# Editing a minibinder against gamma-glutamyl-gamma-aminobutyrate hydrolase

The starting design is a 67-residue minibinder that lays a helix, a loop and a strand against its target, a gamma-glutamyl-gamma-aminobutyrate hydrolase from Alphaproteobacteria. Every structure and binding outcome described here is computed, not measured.

Target sequence: MSKLPLLGVICNRRDHDGGTGQSVNHTYLDAIATWMNVQPVLIPAHRAFTDTQSAGNLLSALDGLLMTGNRSNVHPDNYGGTQTPEHPPFDTSRDAVSLELIELALTRNMPTLAICRGLQELNVACGGSLTAGLSTQENRLDHRTLEADDHDSVYRARHMVTFVKDGWWHKLIARAQAQVNSLHNQAIDRLADGLVADAHAEDGTIEAVYKPDHSFCVGVQWHPEYQTGENHLSAPLFEAFNTALWQASAEK

Starting design: SDDETVDKLISILYEVVREIRKRFIIVRYEIEEFEPDSLAARVEFPNGSIAYIQAYVDGRVEIEIER

Predicted complex (target, then binder):
């Protein structure tokens, strides 16, 4: 039997009664289990474990990297920005871990999928910037779910994205547009050199990127891991990621 | 084909691939051709076998295995 590729999945800090932990939302694990044949390995987002040599040793044991989303925002010091009241809340340990891991993974051409906060981290790691407070900006859509009173309501906000003709998404699904969920108040401001914008919302917000000189480096601003059987984008994305991981594993 | 037809074909292929994954490891999945009323995909397995899948808008699915 073939050995499954190892997929590193970055955690988030989670506070609960009686303590603080590191966790990955089950939506990511369910998506992996449904659409991929890989073994997930959880990576703690704790600054103590991510010096450059330790991060390099960790990545040598992995075949790819999944950067999960989270409600916390990337601290503007990471992209030379000026903090405003719209920037908090932060998770600077997640920032340190994620930015170091992304930088090393890209140097090694490791398959990388970056979701929501992960997309923003990908852009920052490549030298780009972010803007905060989308809901307060005059010419922007509100990319968040309206305040809601139940669990699933945070994913109800939807908007149309338009895919770049002959880009990564368009080649994958042969569609000009699709509806995606939306749950963020930060977005890409200056796109990093070396990343290509692949989808835009109606207000011009960059919703997807890829790195054309890499075997698989794809970022999306929406949550493809949520209810993967109820849209036409999630399965193709995770299947393409599975293919990239198997290819990377075989090339070792 | 239009977006609705592509969505239907992708959904049919998606169901077939999900059924295959219940019993087999898939190392590569690739959509090959978009036709007006059909969609082709290629599925590879660890032993080098390949399944070619053709899905049609009427719900027909053809699978050919190449070793």
């Amino acid at each position: 039997m073939s050995k499954l590729p190892l997929l590193g999945v970055i955690c988030n800090r989670r506070d609960h009664d009686g303590g603080t932990g590191q966790s990955v939302n089950h939506t990511y694990l369910d998506a992996i289990a449904t659409w991929m044949n890989v073994q997930p390995v959880l990576i703690p987002a704790h600054r103590a474990f991510t010096d450059t040599q330790s991060a390099g040793n960790l990545l040598s044991a992995l075949d790819g990297l999944l950067m999960t989303g989270n409600r916390s925002n990337v601290h503007p010091d990471n992209y030379g920005g000026t903090q405003t009241p719209e920037h908090p809340p932060f998770d600077t340990s997640r920032d340190a871990v994620s930015l170091e891991l992304i930088e090393l993974a890209l140097t090694r051409n490791m398959p990388t999928l970056a979701i929501c906060r992960g997309l923003q981290e990908l852009n920052v790691a490549c030298g780009g910037s972010l803007t905060a407070g989308l809901s307060t900006q005059e010419n922007r859509l509100d990319h968040r779910t309206l305040e809601a009173d139940d669990h699933d309501s945070v994913y109800r906000a939807r908007h149309m994205v338009t895919f770049v003709k002959d880009g990564w998404w368009h080649k994958l699904i042969a569609r000009a547009q699709a509806q995606v969920n939306s749950l963020h108040n930060q977005a890409i401001d200056r796109l990093a050199d070396g990343l290509v914008a692949d989808a835009h919302a109606e207000d011009g917000t960059i919703e997807a990127v890829y790195k054309p000189d890499h075997s698989f480096c794809v970022g999306v601003q929406w949550h493809p891991e949520y209810q993967t059987g109820e849209n036409h984008l999630s399965a193709p994305l995770f299947e393409a990621f599975n293919t990239a991981l198997w290819q990377a594993s075989a090339e070792k | 084909s239009d977006d609705e037809t592509v969505d239907k074909l992708i959904s049919i292929l998606y169901e077939v691939v999900r059924e295959i994954r219940k019993r087999f490891i898939i190392v590569r999945y690739e959509i090959e051709e978009f036709e007006p009323d059909s969609l082709a995909a290629r599925v590879e397995f660890p032993n080098g076998s390949i399944a070619y899948i053709q899905a049609y808008v009427d719900g027909r699915v053809e699978i050919e295995i190449e070793r």

The binder's first helix begins beside the target's Arg175, passes Ile173 and His232, and runs on toward Trp35 and Asn37. The following loop and first strand lie along a target helix carrying Glu239, Asn242, Thr243 and Trp246. A later binder loop reaches the target's Ser2.

Each trial makes one edit to the parent sequence, meaning the best design so far. An edit is carried forward only if it improves the prediction.

## Trial 1: Arginine 28 to alanine

Changing arginine 28 to alanine leaves predicted affinity about the same. In the binder's first strand, Arg28 rests against the target's Thr243, which the much shorter alanine hardly reaches. Losing both the charge and most of the side chain has little effect, suggesting that this contact contributes little. The parent sequence keeps arginine.

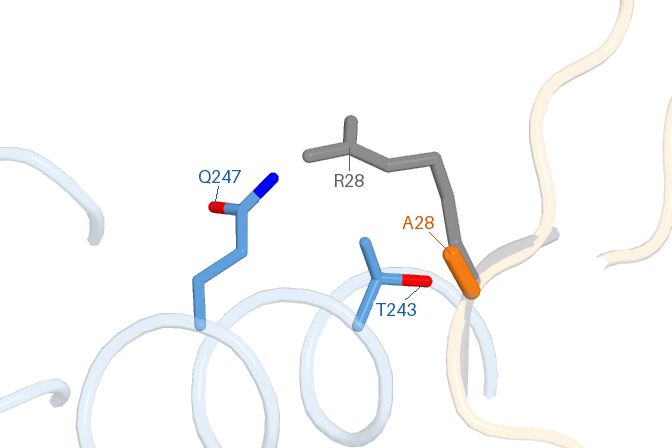
Arginine 28 to alanine near the target's Thr243 and Gln247, with the old side chain in gray, the new one in orange and target residues in blue. Dashes in these pictures mark polar contacts in a single prediction; only those that persist from model to model count as bonds in the text.

## Trial 2: Arginine 21 to leucine

With arginine 21 changed to leucine, the design is predicted to bind far more weakly. From the binder's first helix, Arg21 lies against the target's Trp35, Met36 and Asn37. It hydrogen bonds to Asn37 and the backbone of Trp35, and forms a salt bridge, a pairing of opposite charges, with Glu239.

Leucine offers hydrophobic surface but none of these polar interactions, which probably explains why the variant cannot be placed reliably on the target. The edit is dropped.

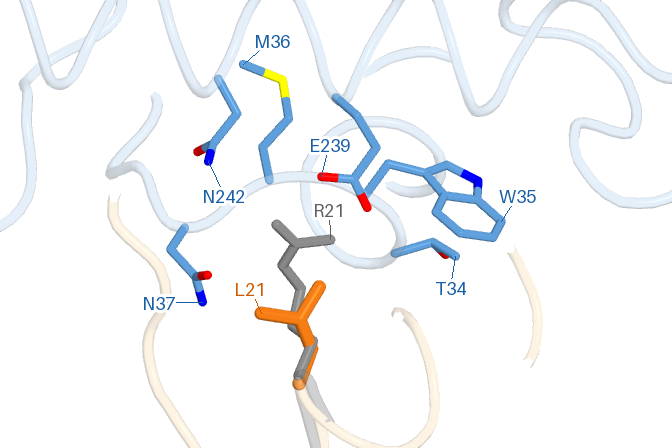
Arginine 21 to leucine, overlaid on the parent sequence's pose, near the target's Trp35, Met36, Asn37 and Glu239.

## Trial 3: Aspartate 7 to asparagine

The edit of aspartate 7 to asparagine comes out far behind in the prediction. Asp7, early in the binder's first helix, touches the target's His232 and forms a salt bridge with Arg175. Asparagine is nearly the same size and can still hydrogen bond, yet the variant has no dependable binding position. With shape so well preserved, the missing negative charge is the likely cause. Aspartate stays.

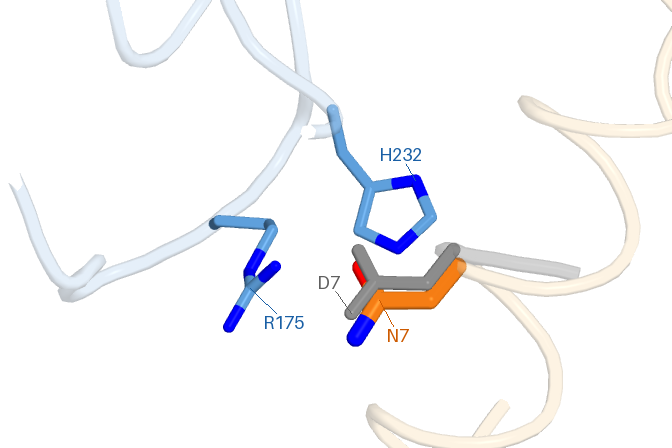
Aspartate 7 to asparagine, overlaid on the parent sequence's pose, beside the target's Arg175 and His232.

## Trial 4: Arginine 21 to threonine

Predicted affinity is much lower after changing arginine 21 to threonine, and the binder's placement becomes uncertain. Threonine has a hydroxyl for hydrogen bonding, but it is probably too short to span the target's Trp35 and Asn37 as arginine does, and it has no charge to offer Glu239. Its branching near the backbone also suits a helix poorly. The parent sequence is unchanged.

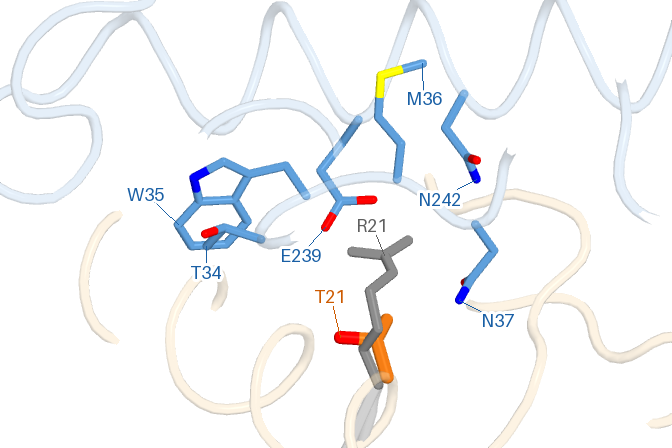
Arginine 21 to threonine, superimposed on the parent sequence's pose, with the target's Trp35, Met36, Asn37 and Glu239.

## Trial 5: Arginine 21 to lysine

Switching arginine 21 to lysine is predicted to diminish binding sharply. Lysine is long and positive, so in principle it could pair with the target's Glu239, but no convincing arrangement of the complex emerges.

Arginine ends in a flat guanidinium group that donates hydrogen bonds across a broad edge, whereas lysine ends in a compact amine. Taken with leucine and threonine, this suggests that the site depends on arginine's geometry and that charge alone is insufficient. Arg21 remains.

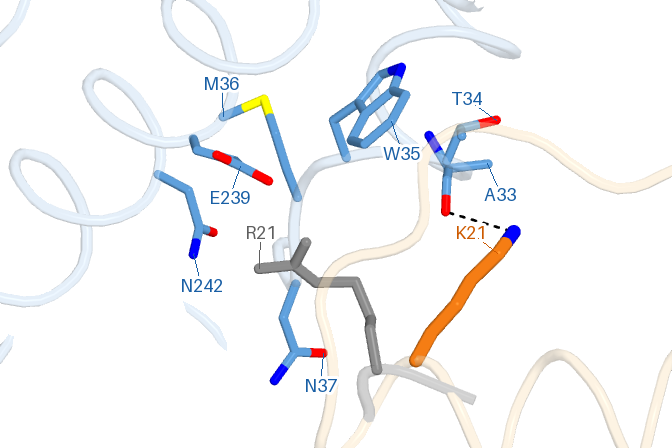
Arginine 21 to lysine among target residues including Trp35, Met36, Asn37 and Glu239.

## Trial 6: Arginine 18 to leucine

Editing arginine 18 to leucine makes no appreciable difference to predicted binding. Arg18 sits a helical turn before Arg21 in the binder and leans on the target's Thr34 and Trp35. Leucine loses Thr34 but keeps Trp35, whose broad ring suits a hydrocarbon neighbor. This arginine's charge therefore seems dispensable, though with no gain the edit is set aside.

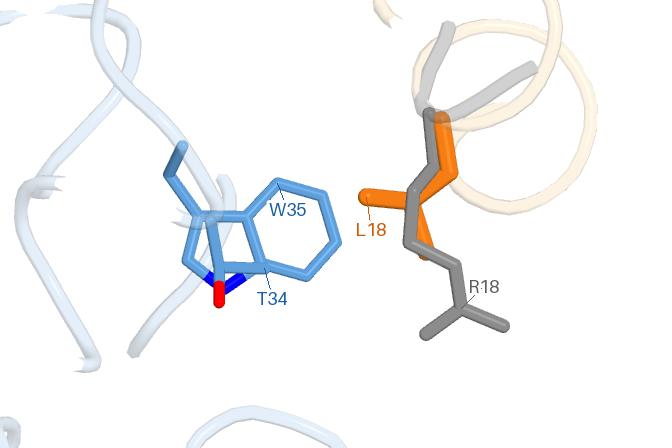
Arginine 18 to leucine next to the target's Thr34 and Trp35.

## Trial 7: Proline 46 to lysine

With proline 46 changed to lysine, the design is predicted to bind more tightly. Pro46, in a binder loop, touches Ser2 near the start of the target chain. Lysine instead reaches the target's Trp246, which the binder's Ile25 and Val27 already contact.

Lysine's long hydrocarbon stem can lie against an aromatic ring, and removing proline may also let the loop adjust. Either could account for the gain. Lys46 joins the parent sequence.

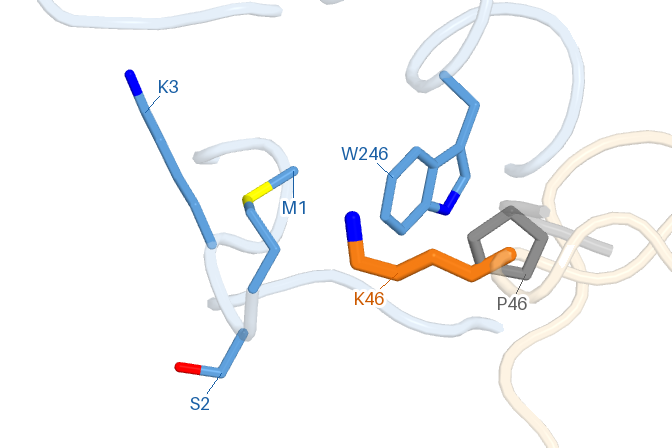
Proline 46 to lysine with the target's Met1, Ser2, Lys3 and Trp246.

## Trial 8: Tyrosine 29 to phenylalanine

Changing tyrosine 29 to phenylalanine is predicted to boost binding greatly. Both before and after, this residue in the binder's first strand lies against the target's Glu239 and makes a backbone hydrogen bond to Thr243, so the contacts do not explain the gain.

The edit removes only a hydroxyl. One possibility is that this group has to shed water without finding a good partner, a cost that phenylalanine avoids. The parent sequence now carries both Phe29 and Lys46.

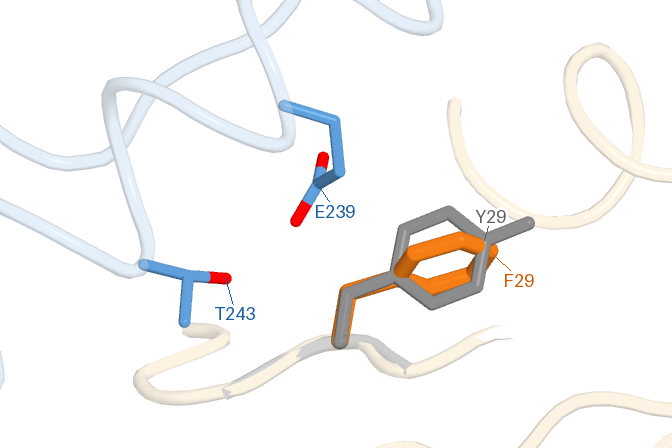
Tyrosine 29 to phenylalanine beside the target's Glu239 and Thr243.

## Trial 9: Tyrosine 14 to arginine

The edit of tyrosine 14 to arginine gives a far lower predicted affinity. In the current parent sequence, Tyr14 extends from the middle of the binder's first helix onto the target's Ala235, Pro236 and Glu239. Although arginine could conceivably pair with that glutamate, the variant has no trustworthy docked position. The nonpolar surface of alanine and proline probably suits a ring better than a flexible, charged chain. Tyrosine is retained.

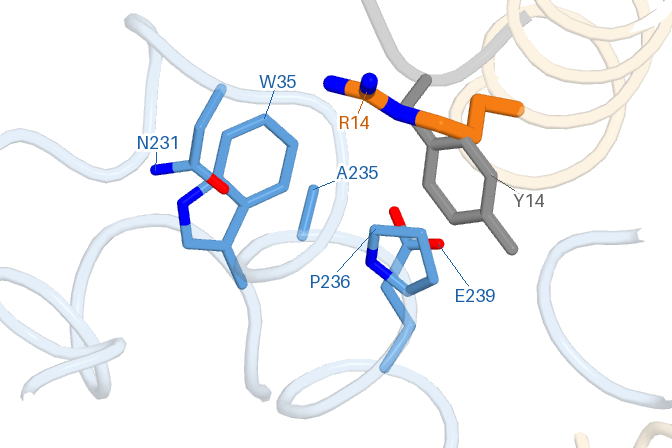
Tyrosine 14 to arginine near target residues including Trp35, Ala235, Pro236 and Glu239.

## Trial 10: Valine 27 to threonine

Changing valine 27 to threonine comes out level in the prediction. Val27, in the binder's first strand, sits against the target's Trp246, and so does its replacement. Threonine has much the same branched shape, with a hydroxyl in place of a methyl, so the contact appears to tolerate some polarity when shape is preserved. The edit is not carried forward.

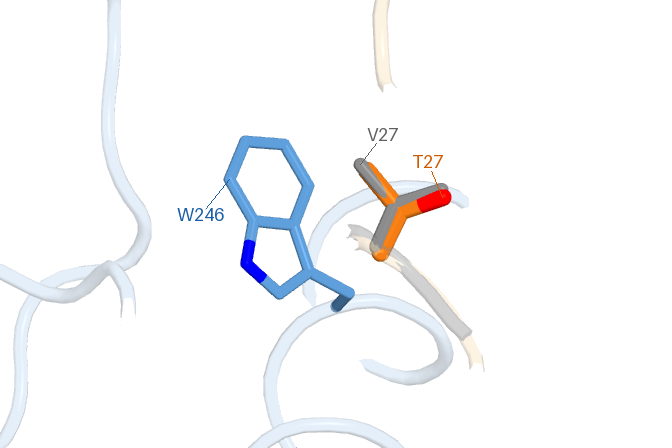
Valine 27 to threonine beside the target's Trp246.

## Trial 11: Phenylalanine 24 to valine

Predicted affinity holds steady on changing phenylalanine 24 to valine. This residue lies in the loop after the binder's first helix, and with either side chain it only grazes the target's Asn37. The large ring seems to add little to the interface, so there is little to lose by shrinking it. The parent sequence keeps Phe24.

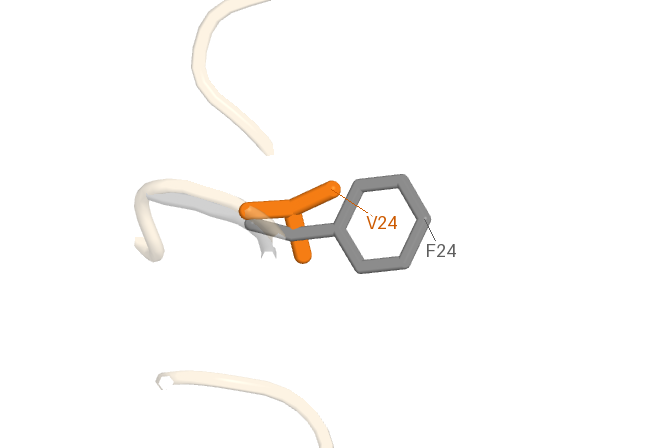
Phenylalanine 24 to valine, with no target residue close enough to be drawn.

## Trial 12: Tyrosine 14 to phenylalanine

With tyrosine 14 changed to phenylalanine, the design is predicted to bind about as tightly as the parent sequence. The new ring still covers the target's Ala235, Pro236 and Glu239, and also meets Trp35 without evident benefit. This points to the ring as the useful part of Tyr14, with the hydroxyl optional. Tyrosine stays in place.

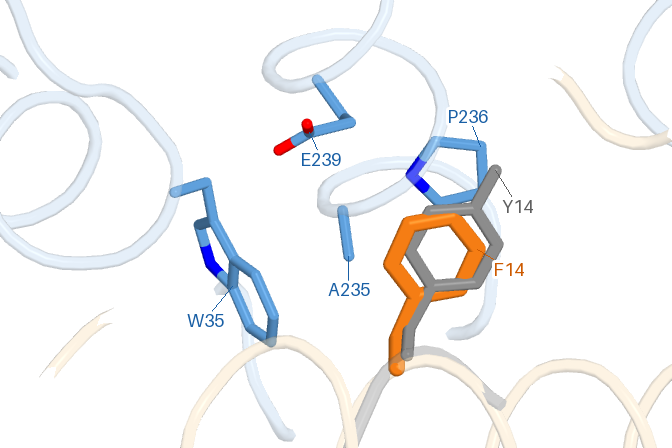
Tyrosine 14 to phenylalanine with the target's Trp35, Ala235, Pro236 and Glu239.

## Trial 13: Aspartate 3 to lysine

Switching aspartate 3 to lysine puts the design far behind in the prediction. Asp3 sits near the start of the binder's first helix, and in the parent sequence it joins Asp7 in forming salt bridges with the target's Arg175. With lysine, the binder cannot be positioned with any certainty. Reversing the charge plausibly turns attraction into repulsion, and a positive residue is also less favorable at the start of a helix. The edit is discarded.

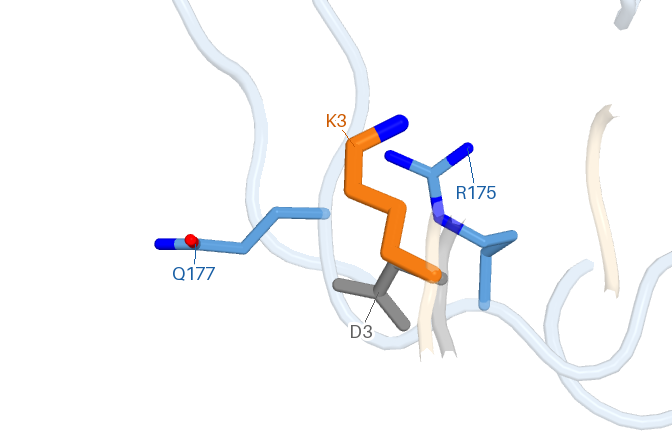
Aspartate 3 to lysine, overlaid on the parent sequence's pose, near the target's Arg175 and Gln177.

## Trial 14: Serine 11 to glutamate

The edit of serine 11 to glutamate leaves predicted binding essentially unchanged. Ser11, on the binder's first helix, hydrogen bonds to the target's His232, while the longer glutamate only brushes that residue. The bond may be worth little, as often happens where water can supply an equivalent partner. The parent sequence keeps serine.

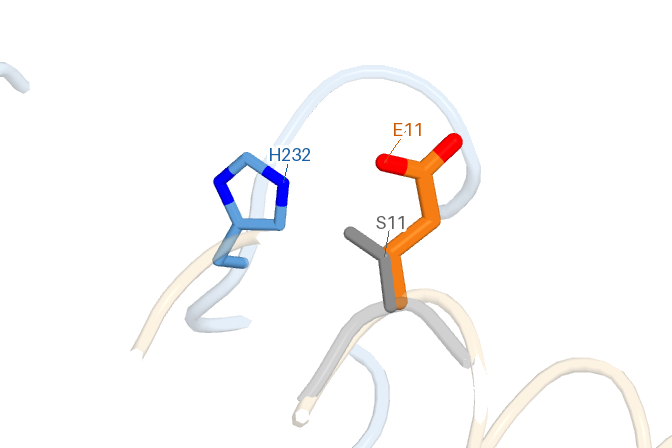
Serine 11 to glutamate next to the target's His232.

## Trial 15: Aspartate 3 to phenylalanine

After changing aspartate 3 to phenylalanine, the design is predicted to bind more weakly. The salt bridge to the target's Arg175 disappears, and the ring makes only glancing contact with Arg175, Ala176 and Gln177. The setback is smaller than with lysine, which fits the idea that removing the negative charge costs less than reversing it. Asp3 is kept.

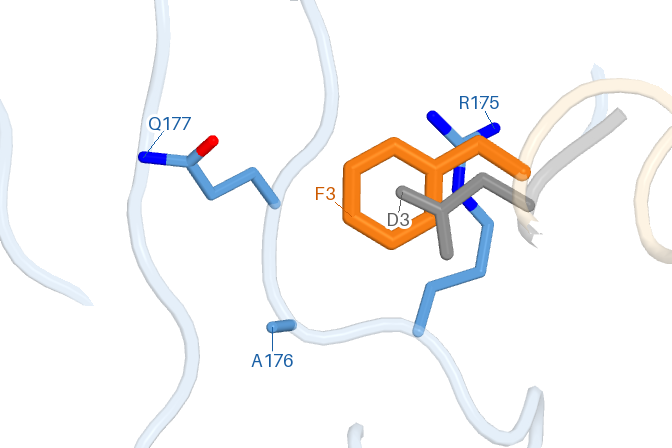
Aspartate 3 to phenylalanine near the target's Arg175, Ala176 and Gln177.

## Trial 16: Arginine 28 to tyrosine

Editing arginine 28 to tyrosine yields about the same predicted affinity. Tyrosine rests on the target's Thr243, as arginine does. Since neither a small alanine nor a large aromatic shifts the outcome, this position in the binder's strand seems fairly indifferent to its side chain. The edit is not adopted.

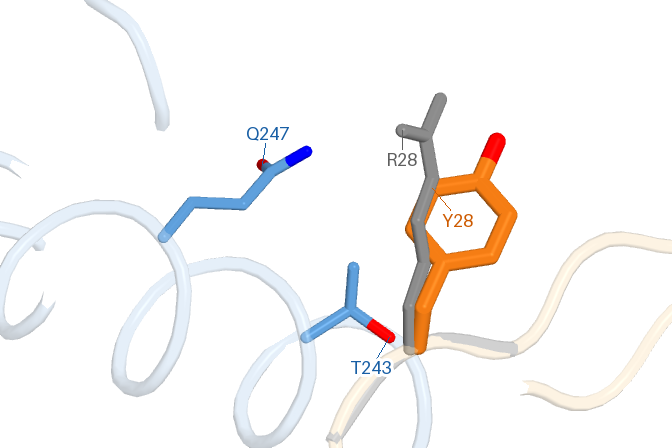
Arginine 28 to tyrosine beside the target's Thr243 and Gln247.

## Trial 17: Tyrosine 14 to histidine

Changing tyrosine 14 to histidine is predicted to diminish binding greatly. Histidine touches the target's Trp35, Ala235, Pro236 and Glu239, just as the tolerated phenylalanine does, so the contacts alone cannot account for the loss. Its ring is smaller and more polar, and may cover this largely nonpolar patch less effectively. A need for a hydrophobic ring would fit the arginine result too. Tyr14 remains.

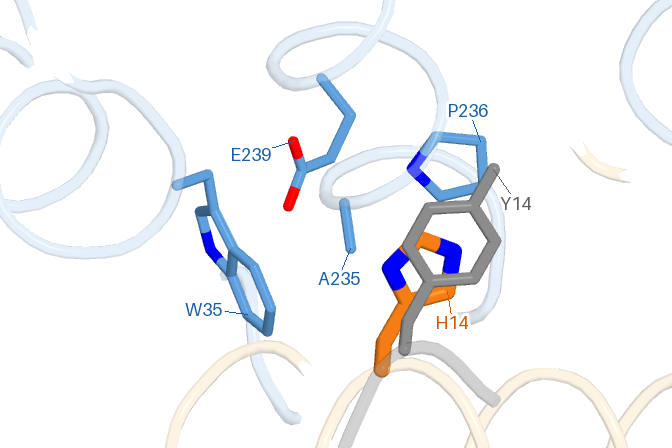
Tyrosine 14 to histidine with the target's Trp35, Ala235, Pro236 and Glu239.

## The best design

The best design combines proline 46 to lysine with tyrosine 29 to phenylalanine. It is predicted to bind far more tightly than the starting design, and its interface is modelled with confidence.

Final sequence: SDDETVDKLISILYEVVREIRKRFIIVRFEIEEFEPDSLAARVEFKNGSIAYIQAYVDGRVEIEIER

In this complex, the binder's Lys46 lies against the target's Ser2 and hydrogen bonds to its backbone. The Trp246 contact from trial 7 is absent, so it is at best a tentative explanation for that edit's benefit.

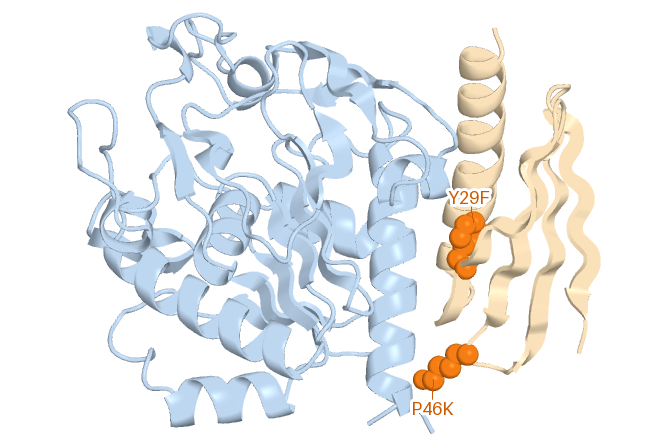
The whole final complex, with the target in pale blue, the binder in pale orange and the side chains that differ from the start as orange spheres.

## What this target wants from a binder

The predictions favor a helix with charged anchors on either side of a hydrophobic ring. At one end, the binder's Asp3 and Asp7 supply negative charge to the target's Arg175. At the other, the binder's Arg21 links the target's Trp35, Asn37 and Glu239. Between them, tyrosine or phenylalanine at binder position 14 covers the target's Ala235 and Pro236.

Beyond the helix, the predictions prefer phenylalanine to tyrosine at binder position 29, and lysine to proline at 46. Backbone hydrogen bonds from the binder's Ile26 and Phe29 also line the modelled interface, although no trial isolates their value. Binder positions 11, 18, 24, 27 and 28 accept the replacements tried, making them the likeliest places for variation.

For predicted affinity, the edits to avoid are those that take negative charge away from binder positions 3 or 7, put arginine or histidine at 14, or replace Arg21, even with a side chain as similar as lysine.